# Side-chain variants of a minibinder against Pontibacter Immunity protein 53

The binder covers a face of Immunity protein 53 from Pontibacter that is built from strands and bordered by loops. The strands display charged, polar and aromatic side chains, while the loops mix proline, leucine and isoleucine with tyrosine and further charged groups.

Target sequence: MVFEFYLGGYGRDNNFNIILRDKNLYISTYHSIPLPEHFKLIQTDCDNDWLYLISYLKSCRWNKRYDSEILDGTQWELKVKGNGININSYGSNSYPQEFDEFLGILNRLIKSTGYSIVK

The starting design is a helical minibinder of 87 residues that cannot be placed reliably on the target.

Starting sequence: GRNPASARVILEQAEIVLDVAKRTGDVSFIRRHLRQHRRVMELFFGGNPEFDAVVEAFEEGDAEALLATFERFVPVIKAKYEELAAQ

A model of the two together, with the target as the first chain:
């Protein structure tokens, strides 16, 4: 399955990237200039928070784009394909109704990294 | 959004991430640059053929195409910065 999530933007302290590879989530951050990354890793195999996230996303139906009149601030992208999920959505300071709950679930999953992703 | 300083930052970072991708073969820095500035780039370059090609390669996940299209797009970013800076 494909799982890729980005949340960040110009002027934010942290830009977050999450990529699923070989049943592991690789979570990285950067500020403004691309620097060598230190990935933090979460194994998804038999992980209950991962299974809950995937189950939650099965019920989500998101538009391709969520735009606003705000040009800077938060940019995000979610791509999930497989397990009955087909999400490919991008937003600029605009979000589906499920986004806050999605972030809450995601933040429980990545809690061991010490990261907390906020809008 | 039409601030020349914003265009300068976008250009300077674009040149860095292009150089990294050419030297290493790793386009992940180009992808980060595009994600970080996506909205401003759409405002400045929406409808531009070189930008549209970059977006297509980005969406498809084609790393070779992304590198090639982004290399052709950087001069377009430079021209935009020079246009804004001359005002």
């Amino acid at each position: 399955m494909v799982f890729e999530f980005y949340l960040g933007g110009y002027g934010r302290d942290n830009n977050f990237n999450i990529i699923l590879r070989d049943k592991n989530l690789y979570i990285s951050t950067y500020h403004s200039i691309p620097l060598p990354e230190h990935f933090k890793l979460i194994q998804t195999d038999c992980d209950n928070d991962w299974l809950y996230l995937i189950s939650y996303l099965k019920s989500c139906r998101w538009n391709k784009r969520y735009d606003s009149e705000i040009l800077d601030g938060t940019q995000w992208e979610l791509k999930v394909k497989g397990n009955g999920i087909n999400i490919n959505s991008y937003g600029s300071n605009s979000y589906p109704q499920e986004f806050d709950e999605f972030l809450g679930i995601l933040n429980r999953l990545i809690k061991s990294t010490g990261y907390s992703i906020v809008k | 959004g039409r601030n020349p300083a914003s265009a300068r930052v976008i250009l300077e970072q674009a040149e860095i991430v292009l150089d990294v991708a050419k030297r290493t073969g790793d386009v992940s820095f180009i992808r980060r640059h595009l994600r970080q500035h996506r909205r401003v780039m759409e405002l400045f370059f929406g409808g531009n053929p070189e930008f549209d090609a970059v977006v297509e390669a980005f969406e498809e996940g084609d790393a070779e195409a992304l590198l090639a299209t982004f290399e052709r797009f950087v001069p377009v970013i430079k021209a935009k910065y020079e246009e804004l800076a001359a005002q």

All structures and outcomes here are computed, not measured in experiments. Each design is made from the current lead, the best variant so far, and its mutations carry forward only if it becomes the new lead. Mutations are always in the binder, and target residues are labelled as such.

## Design 1: R to I at position 32

R32 lies in helix 2, and its starting contacts are uncertain. This mutation raises predicted affinity, and the design becomes the current lead. The binder now takes a defined position, with I32 against target Y30 and P34. A compact side chain probably suits these rings better than a long, charged one.

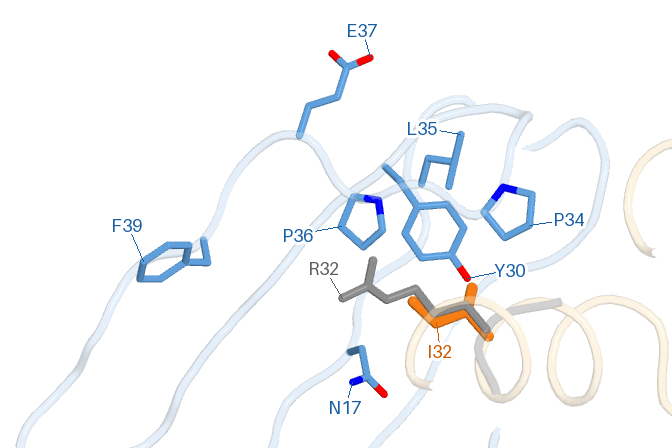
R to I at position 32, with the old side chain in gray, the new one in orange and target residues, including Y30 and P34, in blue. The close-ups each come from a single predicted structure, whose polar contacts are dashed; the text counts only contacts that most of the models share.

## Design 2: I to N at position 32

Asparagine replaces the isoleucine resting on target Y30 and P34. The swap is predicted to leave an equally good binder, so I32 stays. N32 keeps that packing and hydrogen-bonds to target N17 and, through its backbone, Y30. Binder Q36 and E42 also gain hydrogen bonds. These gains may only offset the cost of burying a polar group.

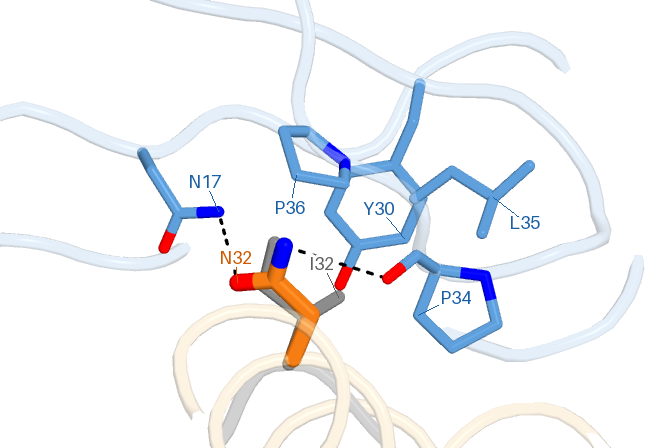
I to N at position 32, near target N17, Y30 and P34.

## Design 3: F to L at position 29, Q to N at position 36

In helix 2, F29 lies against target L35 and P36, and Q36 against target G9 and Y10. Relative to the current lead, the modelled interaction is far weaker. No reliable placement remains, so contacts cannot show which shortened side chain is responsible.

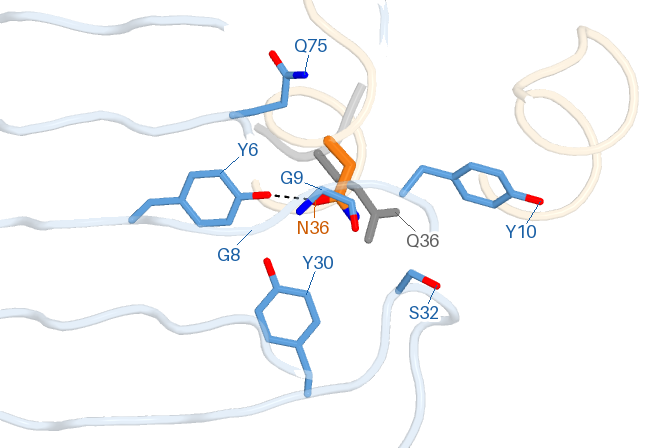
Q to N at position 36, near target G9, Y10 and Y30.

## Design 4: F to Y at position 29, E to G at position 42

F29 covers target L35 and P36, while E42, further along helix 2, forms a salt bridge with target R65. The computed verdict is greatly reduced binding, with no dependable binding geometry. Glycine removes the charge and may loosen the helix, and tyrosine brings a hydroxyl to a nonpolar patch. Either could contribute.

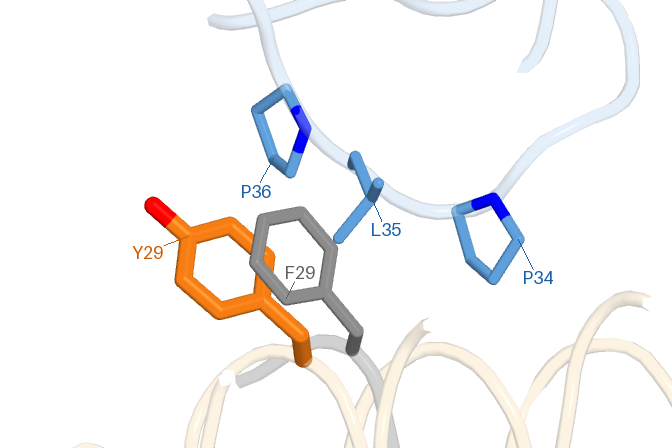
F to Y at position 29, beside target P34, L35 and P36.

## Design 5: R to G at position 2

R2 sits in a loop and touches target L71. This mutation keeps predicted affinity about the same. G2 makes no lasting contact, which suggests that the arginine's contribution is peripheral.

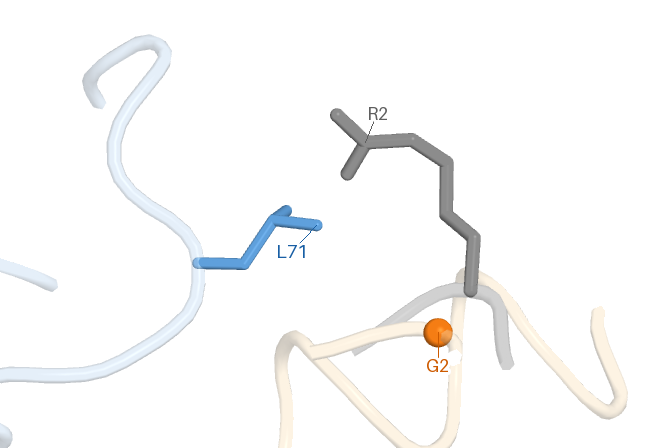
R to G at position 2, with target L71.

## Design 6: R to K at position 35, R to S at position 39, E to K at position 42

On helix 2, R35 forms salt bridges with target E4 and E77, rests on Y6 and hydrogen-bonds to N17. Binder R39 pairs with target D67, touches L71 and S92, and lies near target R65, the partner of binder E42. Swapping in these residues is expected to leave a weaker binder. Its placement becomes uncertain. Disrupted charge pairing is a plausible cause, though no single mutation can be blamed.

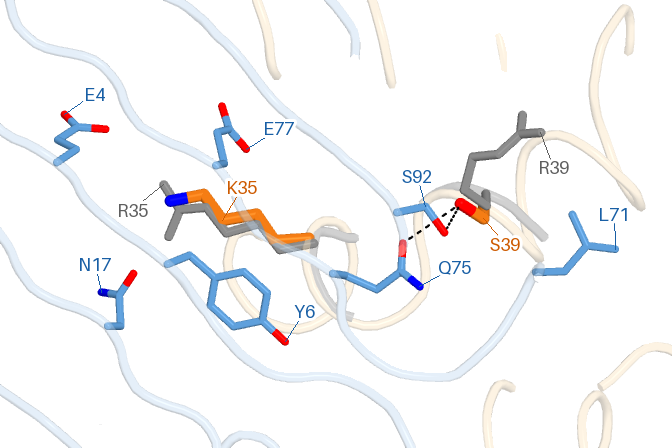
R to S at position 39 and R to K at position 35, near target E4, L71 and E77.

## Design 7: Q to F at position 13, Q to K at position 36

Q13, in helix 1, touches target P34 and hydrogen-bonds to the backbone of target S32. Binder Q36 meets target G9 and Y10. Relative to the current lead, the predicted interaction is neither stronger nor weaker. F13 spreads over target S32, I33 and P34, and K36 retains the glutamine's packing. Binder H37 gains a hydrogen bond to target Y10 while R39 loses its salt bridge, so gains and losses may cancel.

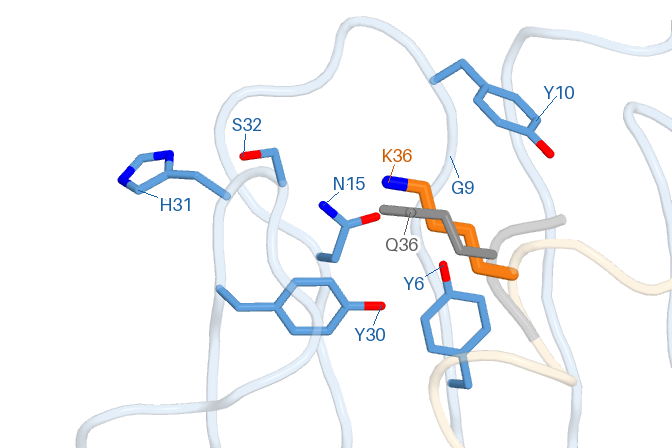
Q to K at position 36, near target G9, Y10 and S32.

## Design 8: F to L at position 29

This time F29, over target L35 and P36, changes alone. The verdict is essentially unchanged predicted binding. L29 settles on target P34 and L35, apparently an adequate hydrophobic substitute. The large loss in design 3 therefore points to asparagine at position 36, alone or in combination.

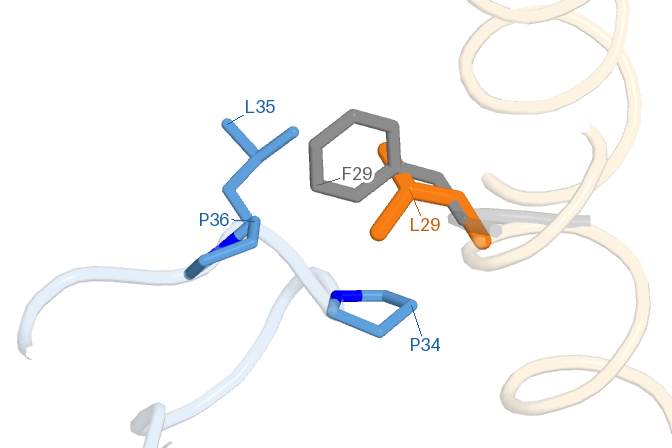
F to L at position 29, beside target P34, L35 and P36.

## Design 9: S to R at position 6

S6, in helix 1, has no persistent target contact. This mutation raises computed affinity and carries forward. R6 lies against target Y10 and forms a salt bridge with target D72, so its reach and charge likely extend the interface. Binder F58 also comes to touch target E77.

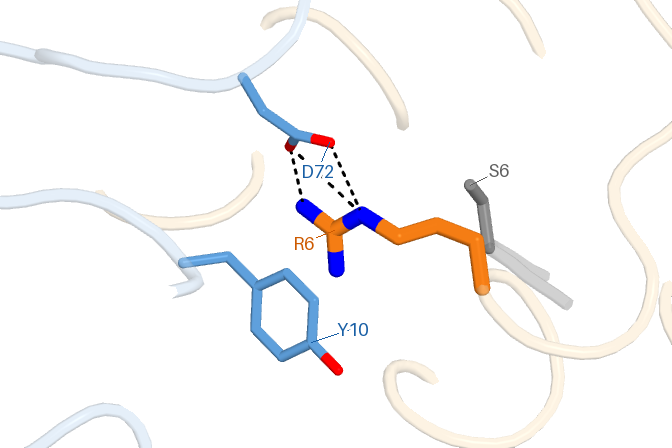
S to R at position 6, with target Y10 and D72.

## Design 10: R to D at position 39, E to F at position 59

R39 pairs with target D67 and contacts L71, S92 and the S68 backbone. Binder E59, in helix 3, pairs with target K64. The swaps leave a far weaker binder in the prediction. D39 hydrogen-bonds to target Q75, S92 and the D72 backbone, and F59 meets target Y90. These contacts apparently cannot make up for the lost salt bridges and the packing lost at binder V9, V17 and Q36.

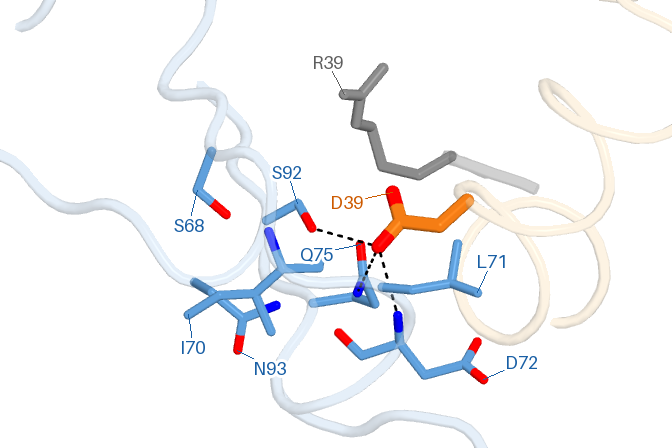
R to D at position 39, near target L71, D72, Q75 and S92.

## Design 11: I to N at position 32, F to Y at position 58

I32 rests on target Y30 and P34, and F58, in helix 3, on target E77. Relative to the current lead, the modelled interaction is stronger, and both mutations are kept. N32 hydrogen-bonds to target N17, Y30 and the P34 backbone. Y58 hydrogen-bonds to target E77, which also gains a salt bridge from binder R38. Since N32 alone is neutral in design 2, the tyrosine hydroxyl may matter, although the backgrounds differ.

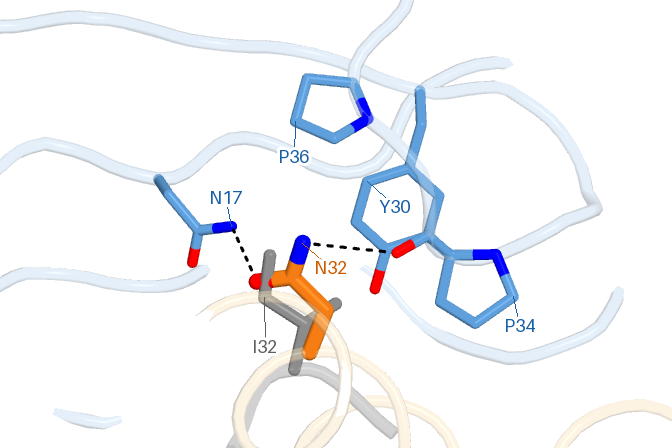
I to N at position 32, with target N17, Y30, P34 and P36.

## Design 12: R to N at position 38, R to S at position 39

In helix 2, R38 pairs with target E77 and lies on Y90, while binder R39 touches target L71 and S92. The predicted verdict is reduced binding. Both new residues hydrogen-bond to target Q75, and S39 also to the target L71 backbone. The salt bridges of binder R38 and E42 disappear, which probably outweighs these gains.

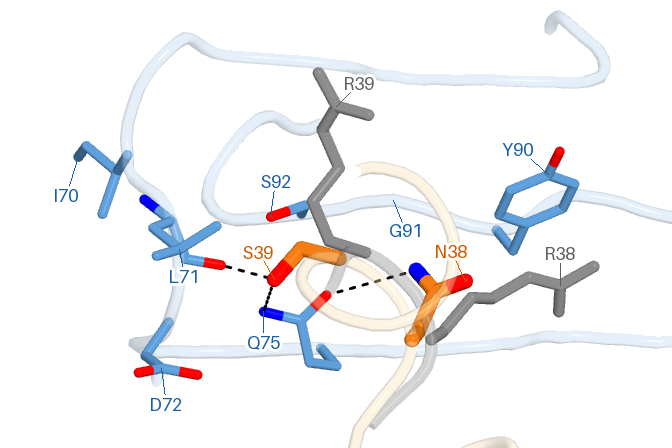
R to S at position 39 and R to N at position 38, near target L71, Q75 and Y90.

## Design 13: F to G at position 29, H to F at position 33

F29 covers target L35 and P36, and H33, a helical turn away, touches target P34. Together these mutations raise predicted affinity and give a new lead. G29 only grazes the loop, F33 sits on target P34, and binder V17 and V20 now reach target P34 and L35, respectively. Redistributing bulk may let this nonpolar loop nestle against helix 1.

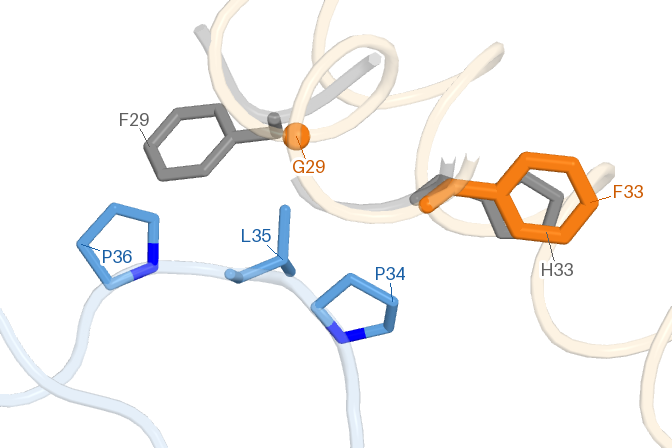
F to G at position 29 and H to F at position 33, beside target P34, L35 and P36.

## Design 14: E to K at position 59

E59 now lies near the like charge of target E77. Swapping in lysine is expected to leave an equally good binder. K59 finds no stable partner, and any repulsion it relieves seems minor.

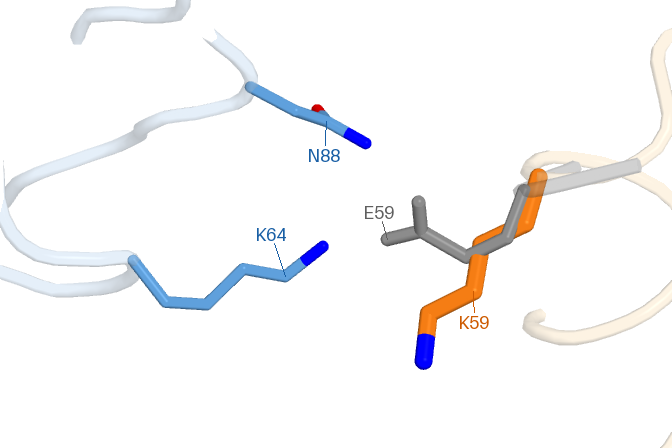
E to K at position 59, with target K64 and N88.

## Design 15: E to D at position 59

The same glutamate near target E77 is shortened but keeps its charge. Relative to the current lead, the computed interaction is about as strong. D59 merely brushes target K79, suggesting that this position contributes little here.

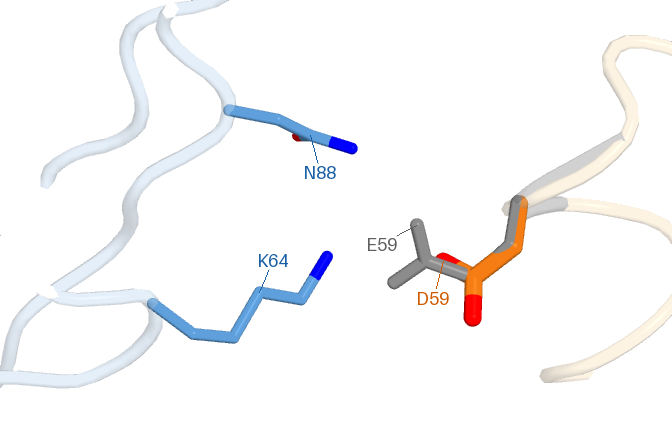
E to D at position 59, with target K64 and N88.

## Design 16: Q to E at position 13, F to H at position 33, Q to R at position 36

Q13 and F33 touch target P34, and Q36 meets target G9, Y10 and Y30. Both glutamines hydrogen-bond to the target S32 backbone. The verdict is reduced predicted binding. E13 loses that bond, and H33 scarcely reaches target P34. R36 bonds to the backbone of target Y10, H31 and S32 but gives up a hydrogen bond to Y30. Poorer coverage of the loop may be responsible, though the mutations are not tested separately.

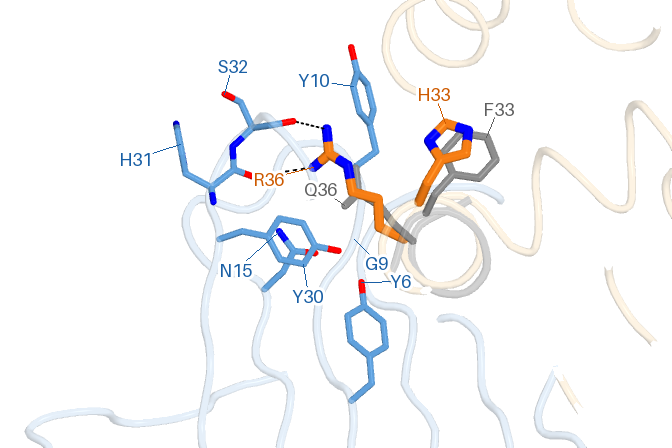
Q to R at position 36 and F to H at position 33, near target Y10, Y30 and S32.

## Design 17: V to Y at position 40

V40, in helix 2, touches target L71. This mutation leaves modelled affinity about unchanged. Y40 reaches target D72 as well, but the added contact brings no evident benefit.

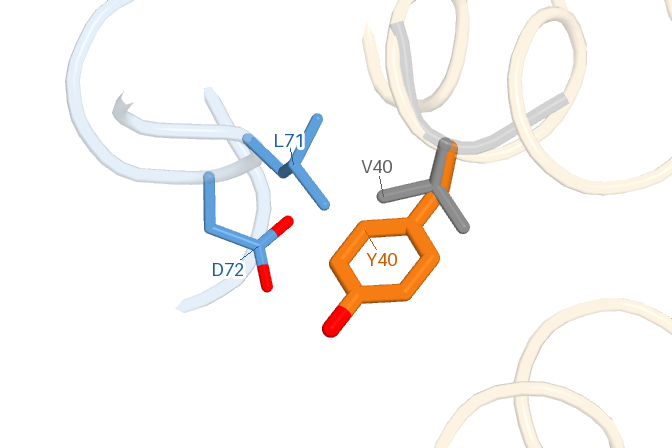
V to Y at position 40, with target L71 and D72.

## Design 18: S to L at position 28, R to E at position 31, Y to K at position 58

In helix 2, S28 skims target P34 and P36, and R31 pairs with target E4. Binder Y58 hydrogen-bonds to target E77. Swapping in the new residues gives a stronger predicted binder and a new lead. L28 fits against target I19, P36 and F39, K58 forms a salt bridge with target E77, and E31 has no consistent contact. Added hydrophobic burial and the new charge pair plausibly outweigh the lost salt bridge, but their shares are unknown.

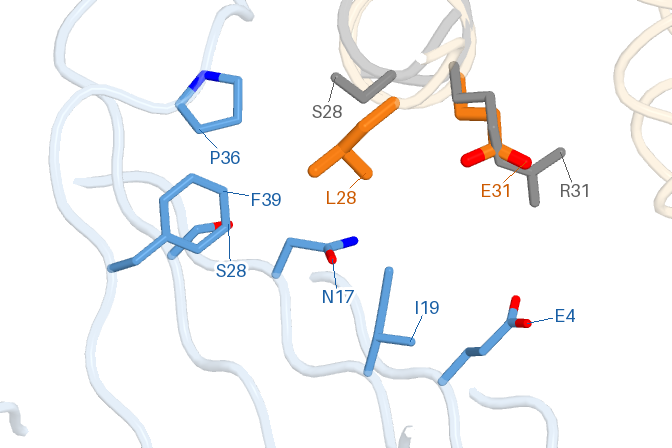
S to L at position 28 and R to E at position 31, near target E4, I19, P36 and F39.

## What the target wants from a binder

Design 18 is the best overall, with a confidently modelled interface and far better predicted binding than the start. It carries R6, L28, G29, E31, N32, F33 and K58.

Final sequence: GRNPARARVILEQAEIVLDVAKRTGDVLGIENFLRQHRRVMELFFGGNPEFDAVVEAKEEGDAEALLATFERFVPVIKAKYEELAAQ

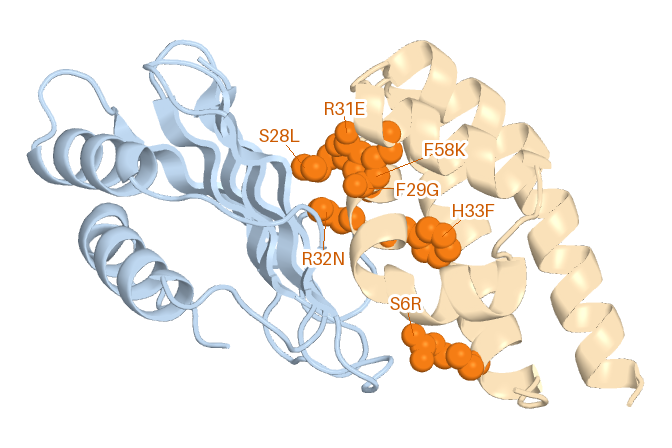
The final complex, with the target in pale blue, the binder in pale orange and side chains that differ from the start as orange spheres.

The predictions favor an interface centered on helix 2, with nonpolar cover for target I33 to P36 and nearby I19 and F39. Binder I16, V17, V20, L28 and F33 supply it, and position 29 can be small when 33 is phenylalanine. Position 32 suits compact isoleucine or asparagine over arginine. Glutamine at 36 offers packing and hydrogen bonds around target Y10 and Y30.

Elsewhere they favor long, complementary charges: binder R6 for target D72, R35 and K58 for target E77, R38 and R39 near target D67, and E42 for target R65. Positions 2, 40 and 59 tolerate the single mutations tried.

The predictions argue against shortening Q36, replacing the central arginines with short polar or acidic residues, and removing the acid at 42. These cautions, like the support for L28, G29, F33 and K58, rest on combined mutations. Extra hydrogen bonds alone do not ensure better predicted binding, particularly when they displace salt bridges or hydrophobic packing.